Client: The target is a DUF3572 domain-containing protein from a Hyphomicrobiales bacterium, possibly just one domain of it. The site is mostly helical, with some loop residues.

Target sequence: MKVVNRLKVPRTKSGLNFQEAETVGAAGFSFLASEPEYFSRFASITGIDLSDVAETAGTREFLGGVLEYLMNDESLLLSFCQNNNFQPASVRSAQLILSGNNSEH

Starting 94-residue minibinder: SSLKEKYKEEFLKQAKEFVDIPDDVEISDEEFMKRIAKIINFGLKYYQKMESPRKEELLKLLKELMKAFFKGDAKEAKKLIKEMMKIVEEEENN

In silico complex, binder last:
């Protein structure tokens, strides 16, 4: 039995705006900060100097970095998504928006 | 919805407990961080359920509270949390 081509060609993604992407990033920060083990590991791995990062906290760059960290740990990412009712694809989209990967025409 | 009201109540509870700490009381960095993280958590969950134009104001204050979290600035955190409480308390029930 052959499966016929059910080609899905998504030309445009469902558009998250920057505010929606920032909301996902802020949720990521809140998730990491809510558990001492999560935050301690995040700070250790990223080499955060707390006094330096305070000037950038809440910026798109900072929030994008939070999501990038979560996406590099599949188990942590899935826990985050489950706790906040996000799809992993939405987290990916938010991270791309916050990191500025939309710089091409 | 019942989740929106739950998050409002949790946010206001955590916010009031922090704001009511006298200025001359010392708290550890760990306790400060735990309290602020809870406030951000419930503030953001409430934010996600808001439908009013004040939603942008609350998000802006949440981001400023992240700065205070990293600075360990309890006075700035109290100031910001009081502003957040005012927005949340003035929000009409939907």
């Amino acid at each position: 039995m052959k499966v016929v081509n059910r080609l899905k060609v998504p030309r445009t993604k469902s558009g998250l705006n920057f505010q929606e992407a920032e909301t996902v990033g802020a949720a990521g920060f809140s998730f990491l900060a809510s558990e001492p083990e999560y935050f301690s590991r995040f700070a250790s791995i990223t080499g955060i100097d707390l006094s330096d990062v305070a000037e950038t906290a809440g910026t798109r760059e900072f929030l994008g970095g939070v999501l990038e960290y979560l996406m590099n740990d599949e188990s942590l990412l899935l826990s985050f998504c489950q706790n906040n009712n996000f799809q992993p694809a939405s987290v990916r989209s938010a991270q791309l928006i916050l990191s500025g990967n939309n710089s091409e025409h | 919805s019942s989740l929106k009201e739950k998050y409002k109540e949790e946010f206001l509870k955590q916010a009031k407990e922090f704001v009511d700490i006298p200025d001359d009381v010392e708290i550890s960095d760990e306790e400060f961080m735990k309290r602020i993280a809870k406030i951000i958590n419930f503030g953001l969950k409430y934010y996600q359920k808001m439908e009013s134009p004040r939603k942008e104001e609350l998000l802006k204050l949440l981001k400023e509270l992240m700065k205070a979290f990293f600075k360990g600035d309890a006075k700035e955190a109290k100031k910001l949390i009081k502003e957040m409480m005012k927005i949340v308390e003035e929000e009409e029930n939907n």

Consultant: The binder meets that site with helices 2 and 3. All structures and binding outcomes here are predictions, with no measured affinities behind them.

Client: Round 1 is M33L/L59S/K67L. Binder Met33 rests on target Phe39, Leu59 grazes target Gln19 and Glu22, and Lys67 meets target Ala57. What is the expected outcome?

Consultant: Probably diminished binding. No reliable complex emerges to show which mutation is responsible, and the starting design remains the current lead.

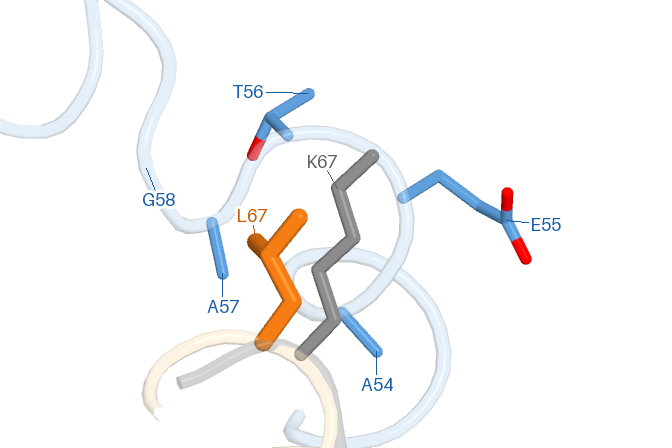
K67L overlaid on the earlier pose near target Glu55 and Ala57, with the old side chain gray, the new one orange and target residues blue. The close-ups each come from a single predicted structure, whose polar contacts are dashed; a bond that most other predictions lack is treated as absent in the text.

Client: Round 2 is A37P/F69L/K71E. Binder Ala37 touches target Ala33, Phe69 touches target Phe29, Ala33 and Phe39, and Lys71 touches target Ala54. How would you categorise it?

Consultant: Strongly affinity-reducing, by prediction. The binding geometry is uncertain, but proline is a natural suspect, since it breaks backbone hydrogen bonding within a helix.

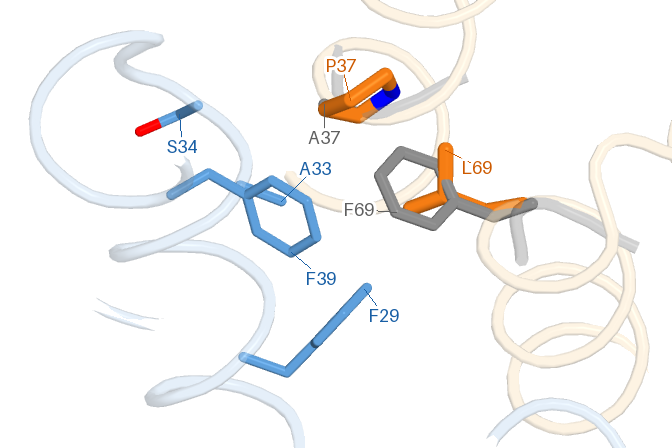
A37P and F69L overlaid on the earlier pose near target Phe29, Ala33 and Phe39.

Client: Round 3 is L59P/M66L. Binder Leu59 is peripheral, while Met66 lies against target Ala26, Phe29 and Leu63. Does this outperform the current lead?

Consultant: No, it is predicted to underperform, with no dependable pose. Proline may distort helix 3, so leucine at 66 cannot be judged separately.

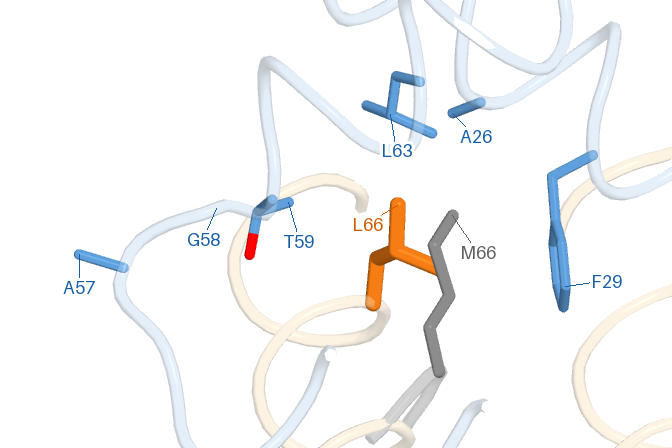
M66L near target Ala26, Phe29 and Leu63.

Client: Round 4 is L44R/E56K/K67F. Binder Leu44 contacts target Ala26, Glu56 brushes target Gln19, and Lys67 meets target Ala57. Stronger binder, weaker binder or no change?

Consultant: A much weaker binder, computationally. Its placement is unresolved, though arginine plausibly suits the small nonpolar target Ala26 poorly.

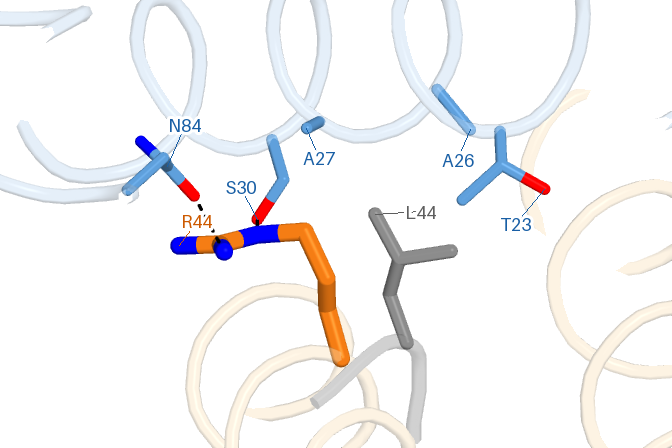
L44R near target Thr23, Ala26 and Ala27.

Client: Round 5 is E56Y/K63N. Binder Glu56 skims target Gln19, while Lys63 forms a salt bridge with target Glu22 and touches Gly58. What should I expect?

Consultant: Probably diminished binding, and no trustworthy complex. Asparagine is short and neutral, so losing the salt bridge may contribute.

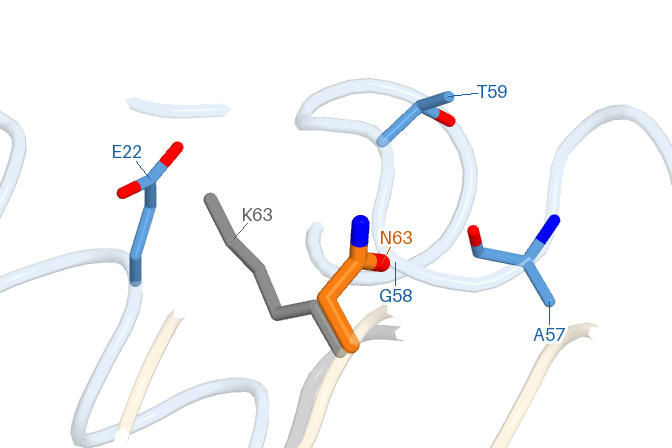
K63N overlaid on the earlier pose near target Glu22 and Gly58.

Client: Round 6 is N41D/E56S/M66I. Binder Asn41 and Glu56 graze target Ser30 and Gln19 respectively, and Met66 contacts target Ala26, Phe29 and Leu63. Which category?

Consultant: Strongly affinity-enhancing in the prediction, so this becomes the current lead. Binder Ile66 keeps target Ala26 and Phe29, trading Leu63 for Ala57 and Gly58. Binder Asp41 brushes target Ser30 and Asn84, and Ser56 still skims target Gln19.

Elsewhere, binder Met33, Lys34 and Ile40 gain target Ala33, Pro36 and Ser30 respectively, while binder Lys63 loses target Gly58 and Lys71 loses target Ala54. Compact, branched isoleucine may seat the helices better, but the three mutations cannot be credited separately.

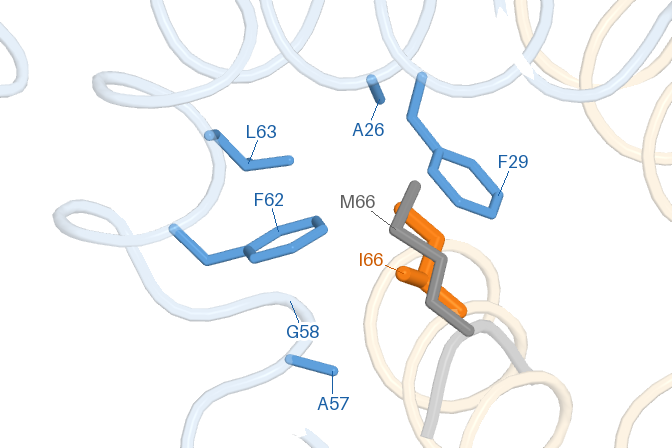
M66I near target Ala26, Phe29, Ala57 and Gly58.

Client: Round 7 is I40M/Y46F/I66E. Binder Ile40 lies on target Phe29 and Ser30, Tyr46 has no lasting contact, and Ile66 covers target Ala26, Phe29, Ala57 and Gly58. Does it beat the current lead?

Consultant: No, it is predicted to fall far short and has no convincing pose. Burying glutamate's charge against that nonpolar patch is probably costly.

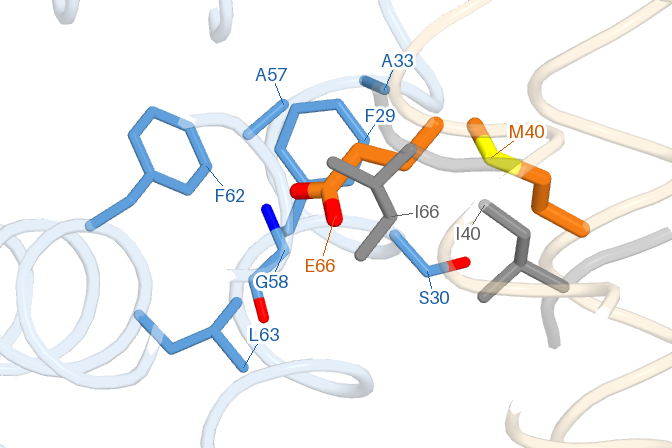
I66E and I40M near target Phe29, Ser30 and Ala57.

Client: Round 8 is A37M/D41Y. Binder Ala37 faces target Ala33, and Asp41 lightly touches target Ser30 and Asn84. Which bin does it go in?

Consultant: Much weaker predicted binder. The complex is uncertain, but both replacements are larger and may hold helix 2 away from the target.

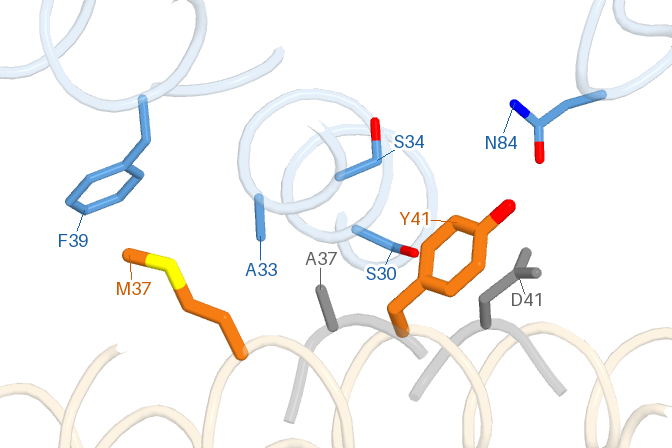
A37M and D41Y near target Ser30, Ala33 and Asn84.

Client: Round 9 is K34R/I40K/L44V. Binder Lys34 touches target Pro36, Ile40 touches target Phe29 and Ser30, and Leu44 spans target Thr23, Ala26 and Ala27. What is the likely result?

Consultant: Probably greatly diminished binding, with no settled arrangement. Lysine would put a charge beside target Phe29 and valine has less reach than leucine, so either could spoil the packing.

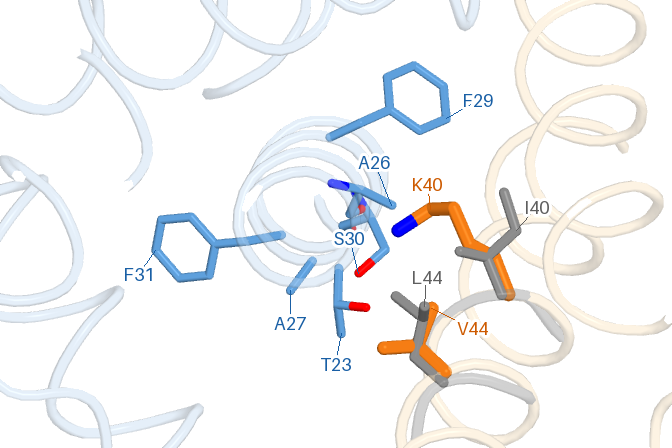
I40K and L44V overlaid on the earlier pose near target Thr23, Ala26 and Phe29.

Client: Round 10 is I40P/I66A/F70Y. Binder Ile40 and Ile66 both meet target Phe29. Binder Phe70 sits among target Phe29, Phe39, Leu50, Val53, Ala54, Ala57 and Phe62. Enhancing, reducing or neutral?

Consultant: Predicted to be sharply affinity-reducing, without a credible pose. Proline may kink helix 2, alanine may leave a gap, and tyrosine brings a hydroxyl into a hydrophobic pocket.

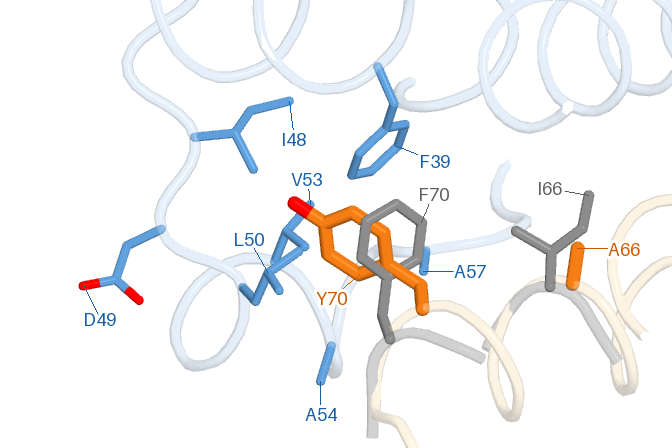
F70Y and I66A overlaid on the earlier pose near target Phe39, Leu50 and Ala57.

Client: Round 11 is L59H/I66Q. Binder Leu59 now rests on target Gln19, and Ile66 on the patch around target Ala26 and Phe29. Does this outperform the current lead?

Consultant: No, it is expected to underperform badly, and its docking is unclear. Glutamine is neutral, so polarity even without charge may be unwelcome at 66, although histidine could share the blame.

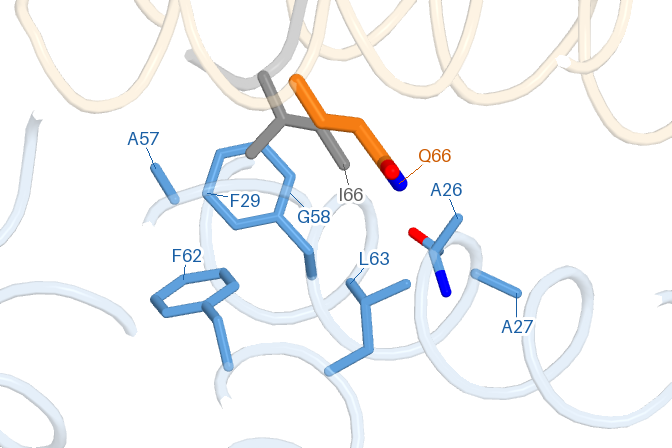
I66Q overlaid on the earlier pose near target Ala26, Phe29 and Gly58.

Client: Round 12 is A37S/Y47Q/F69S. Binder Ala37 contacts target Ala33, Tyr47 contacts target Thr23, and Phe69 contacts target Phe29 and Phe39. Stronger, weaker or unchanged?

Consultant: A weaker binder, as modelled. Binder Ser37 keeps target Ala33 and adds a backbone hydrogen bond with target Ser30. However, binder Gln47 only grazes target Gln19 and Thr23, and Ser69 hardly reaches target Phe29. Binder Met33 and Lys34 also lose target Pro36, and Phe70 loses target Ala54. The new bond apparently cannot repay the lost packing.

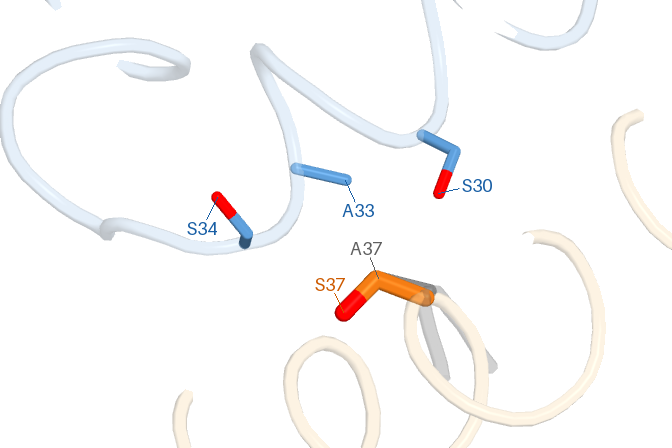
A37S near target Ser30, Ala33 and Ser34.

Client: Round 13 is A37N/I66V/F70Y. Binder Ala37 faces target Ala33, Ile66 lies by target Ala26 and Phe29, and Phe70 occupies the pocket by target Phe39 and Phe62. What do you expect?

Consultant: Probably much diminished binding, with no reliable structure. Asparagine may crowd position 37 and valine may underfill 66. Tyrosine at 70 again accompanies a large drop, but never appears alone.

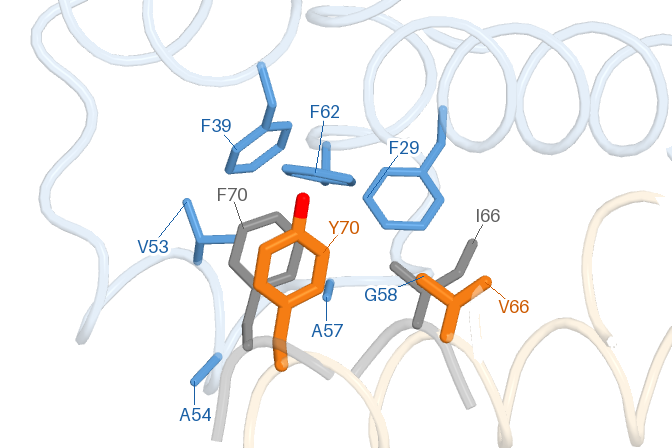
F70Y and I66V near target Phe29, Phe39 and Phe62.

Client: Round 14 is E30M/D41Y. Binder Glu30 leans on target Pro36, and Asp41 brushes target Ser30 and Asn84. How do you classify it?

Consultant: Strongly affinity-reducing in the prediction, and the pose is doubtful. Sharing D41Y with round 8 suggests that a bulky ring fits poorly there. Both mutations also remove negative charge, which could matter.

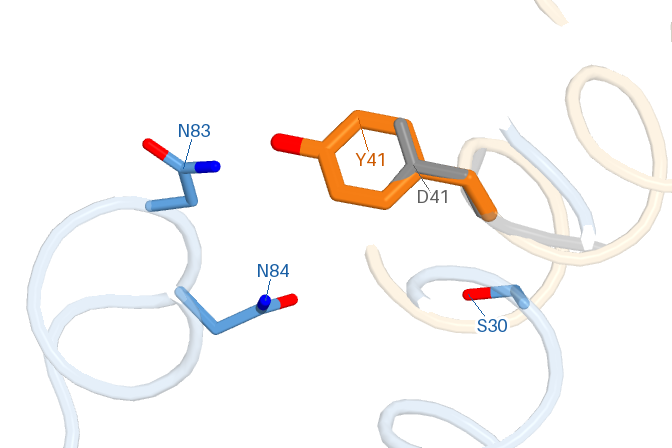
D41Y overlaid on the earlier pose near target Ser30 and Asn84.

Client: Round 15 is K34A/K63R. Binder Lys34 rests on target Pro36, and Lys63 lies against target Glu22 in a salt bridge. Does it surpass the current lead?

Consultant: No, its predicted binding is far poorer. Binder Ala34 has no persistent contact, while Arg63 keeps the salt bridge and adds a hydrogen bond to the backbone of target Gly58. Losing target Pro36 may hurt, but these contacts do not explain so large a drop.

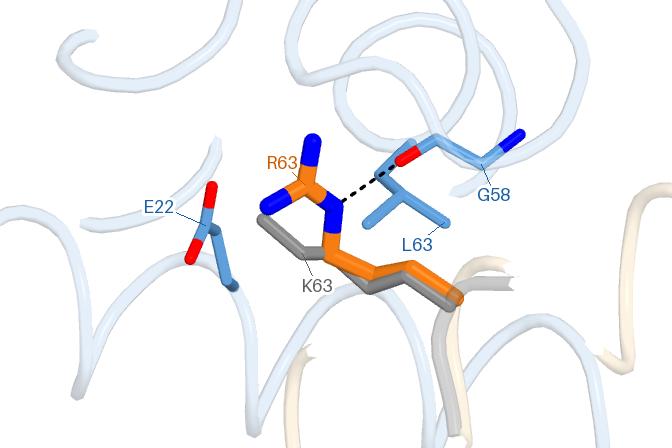
K63R near target Glu22, Gly58 and Leu63.

Client: Round 16 is F69L/F70V. Binder Phe69 touches target Phe29 and Phe39, and Phe70 sits among target Phe29, Phe39, Leu50, Val53, Ala54, Ala57 and Phe62. Which bin?

Consultant: A stronger predicted binder, and the new current lead. Binder Leu69 keeps only target Phe29. Binder Val70 retains target Phe29, Ala54 and Ala57 and gains Ile48, giving up the rest of the pocket. Binder Lys63 regains target Gly58 and Lys71 forms a salt bridge with target Glu55, while binder Tyr47 loses target Thr23.

Smaller hydrophobic side chains may let helix 3 settle more favorably, though neither mutation is isolated. F69L also appears in round 2, which suggests that its partners or the different background drive that loss.

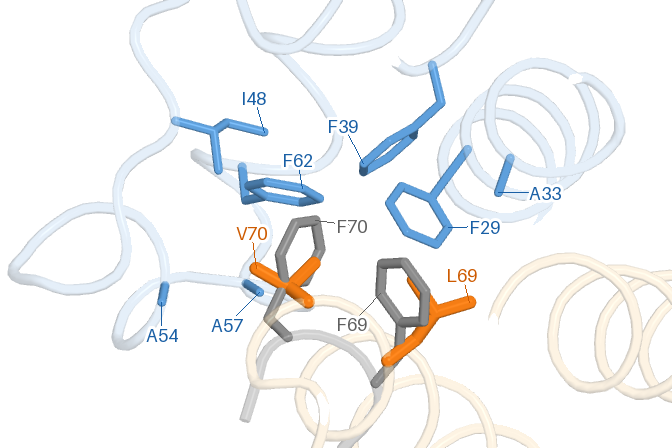
F70V and F69L near target Phe29, Ile48, Ala54 and Ala57.

Client: Which design is best overall?

Consultant: The round 16 design, carrying N41D/E56S/M66I/F69L/F70V. It has a confidently modelled interface and is predicted to bind far better than the start.

Final sequence: SSLKEKYKEEFLKQAKEFVDIPDDVEISDEEFMKRIAKIIDFGLKYYQKMESPRKSELLKLLKELIKALVKGDAKEAKKLIKEMMKIVEEEENN

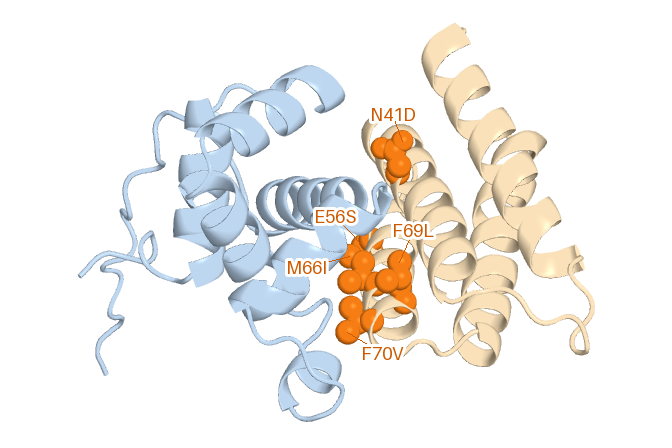
The final complex, with the target pale blue, the binder pale orange and side chains that differ from the start as orange spheres.

Client: What does this target want from a binder?

Consultant: The predictions favor aliphatic side chains around target Phe29, supplied by binder Ile40, Ile66, Leu69 and Val70. Binder Leu44 extends that surface over target Thr23, Ala26 and Ala27, while Met33 covers target Phe39 and a small Ala37 faces target Ala33.

At the rim, they favor lysines: binder Lys63 pairs with target Glu22, Lys67 and Lys71 with target Glu55, and Lys34 rests on target Pro36. Binder Asp41 and Ser56 accompany the largest gain despite making little contact.

They disfavor helical prolines, charges at binder positions 40 and 44, polar or undersized residues at 66, bulk at 37, and tyrosine at 41 or 70. Every round combines mutations, so each preference is an inference, but well-fitted nonpolar packing appears to matter more than extra hydrogen bonds or side-chain size.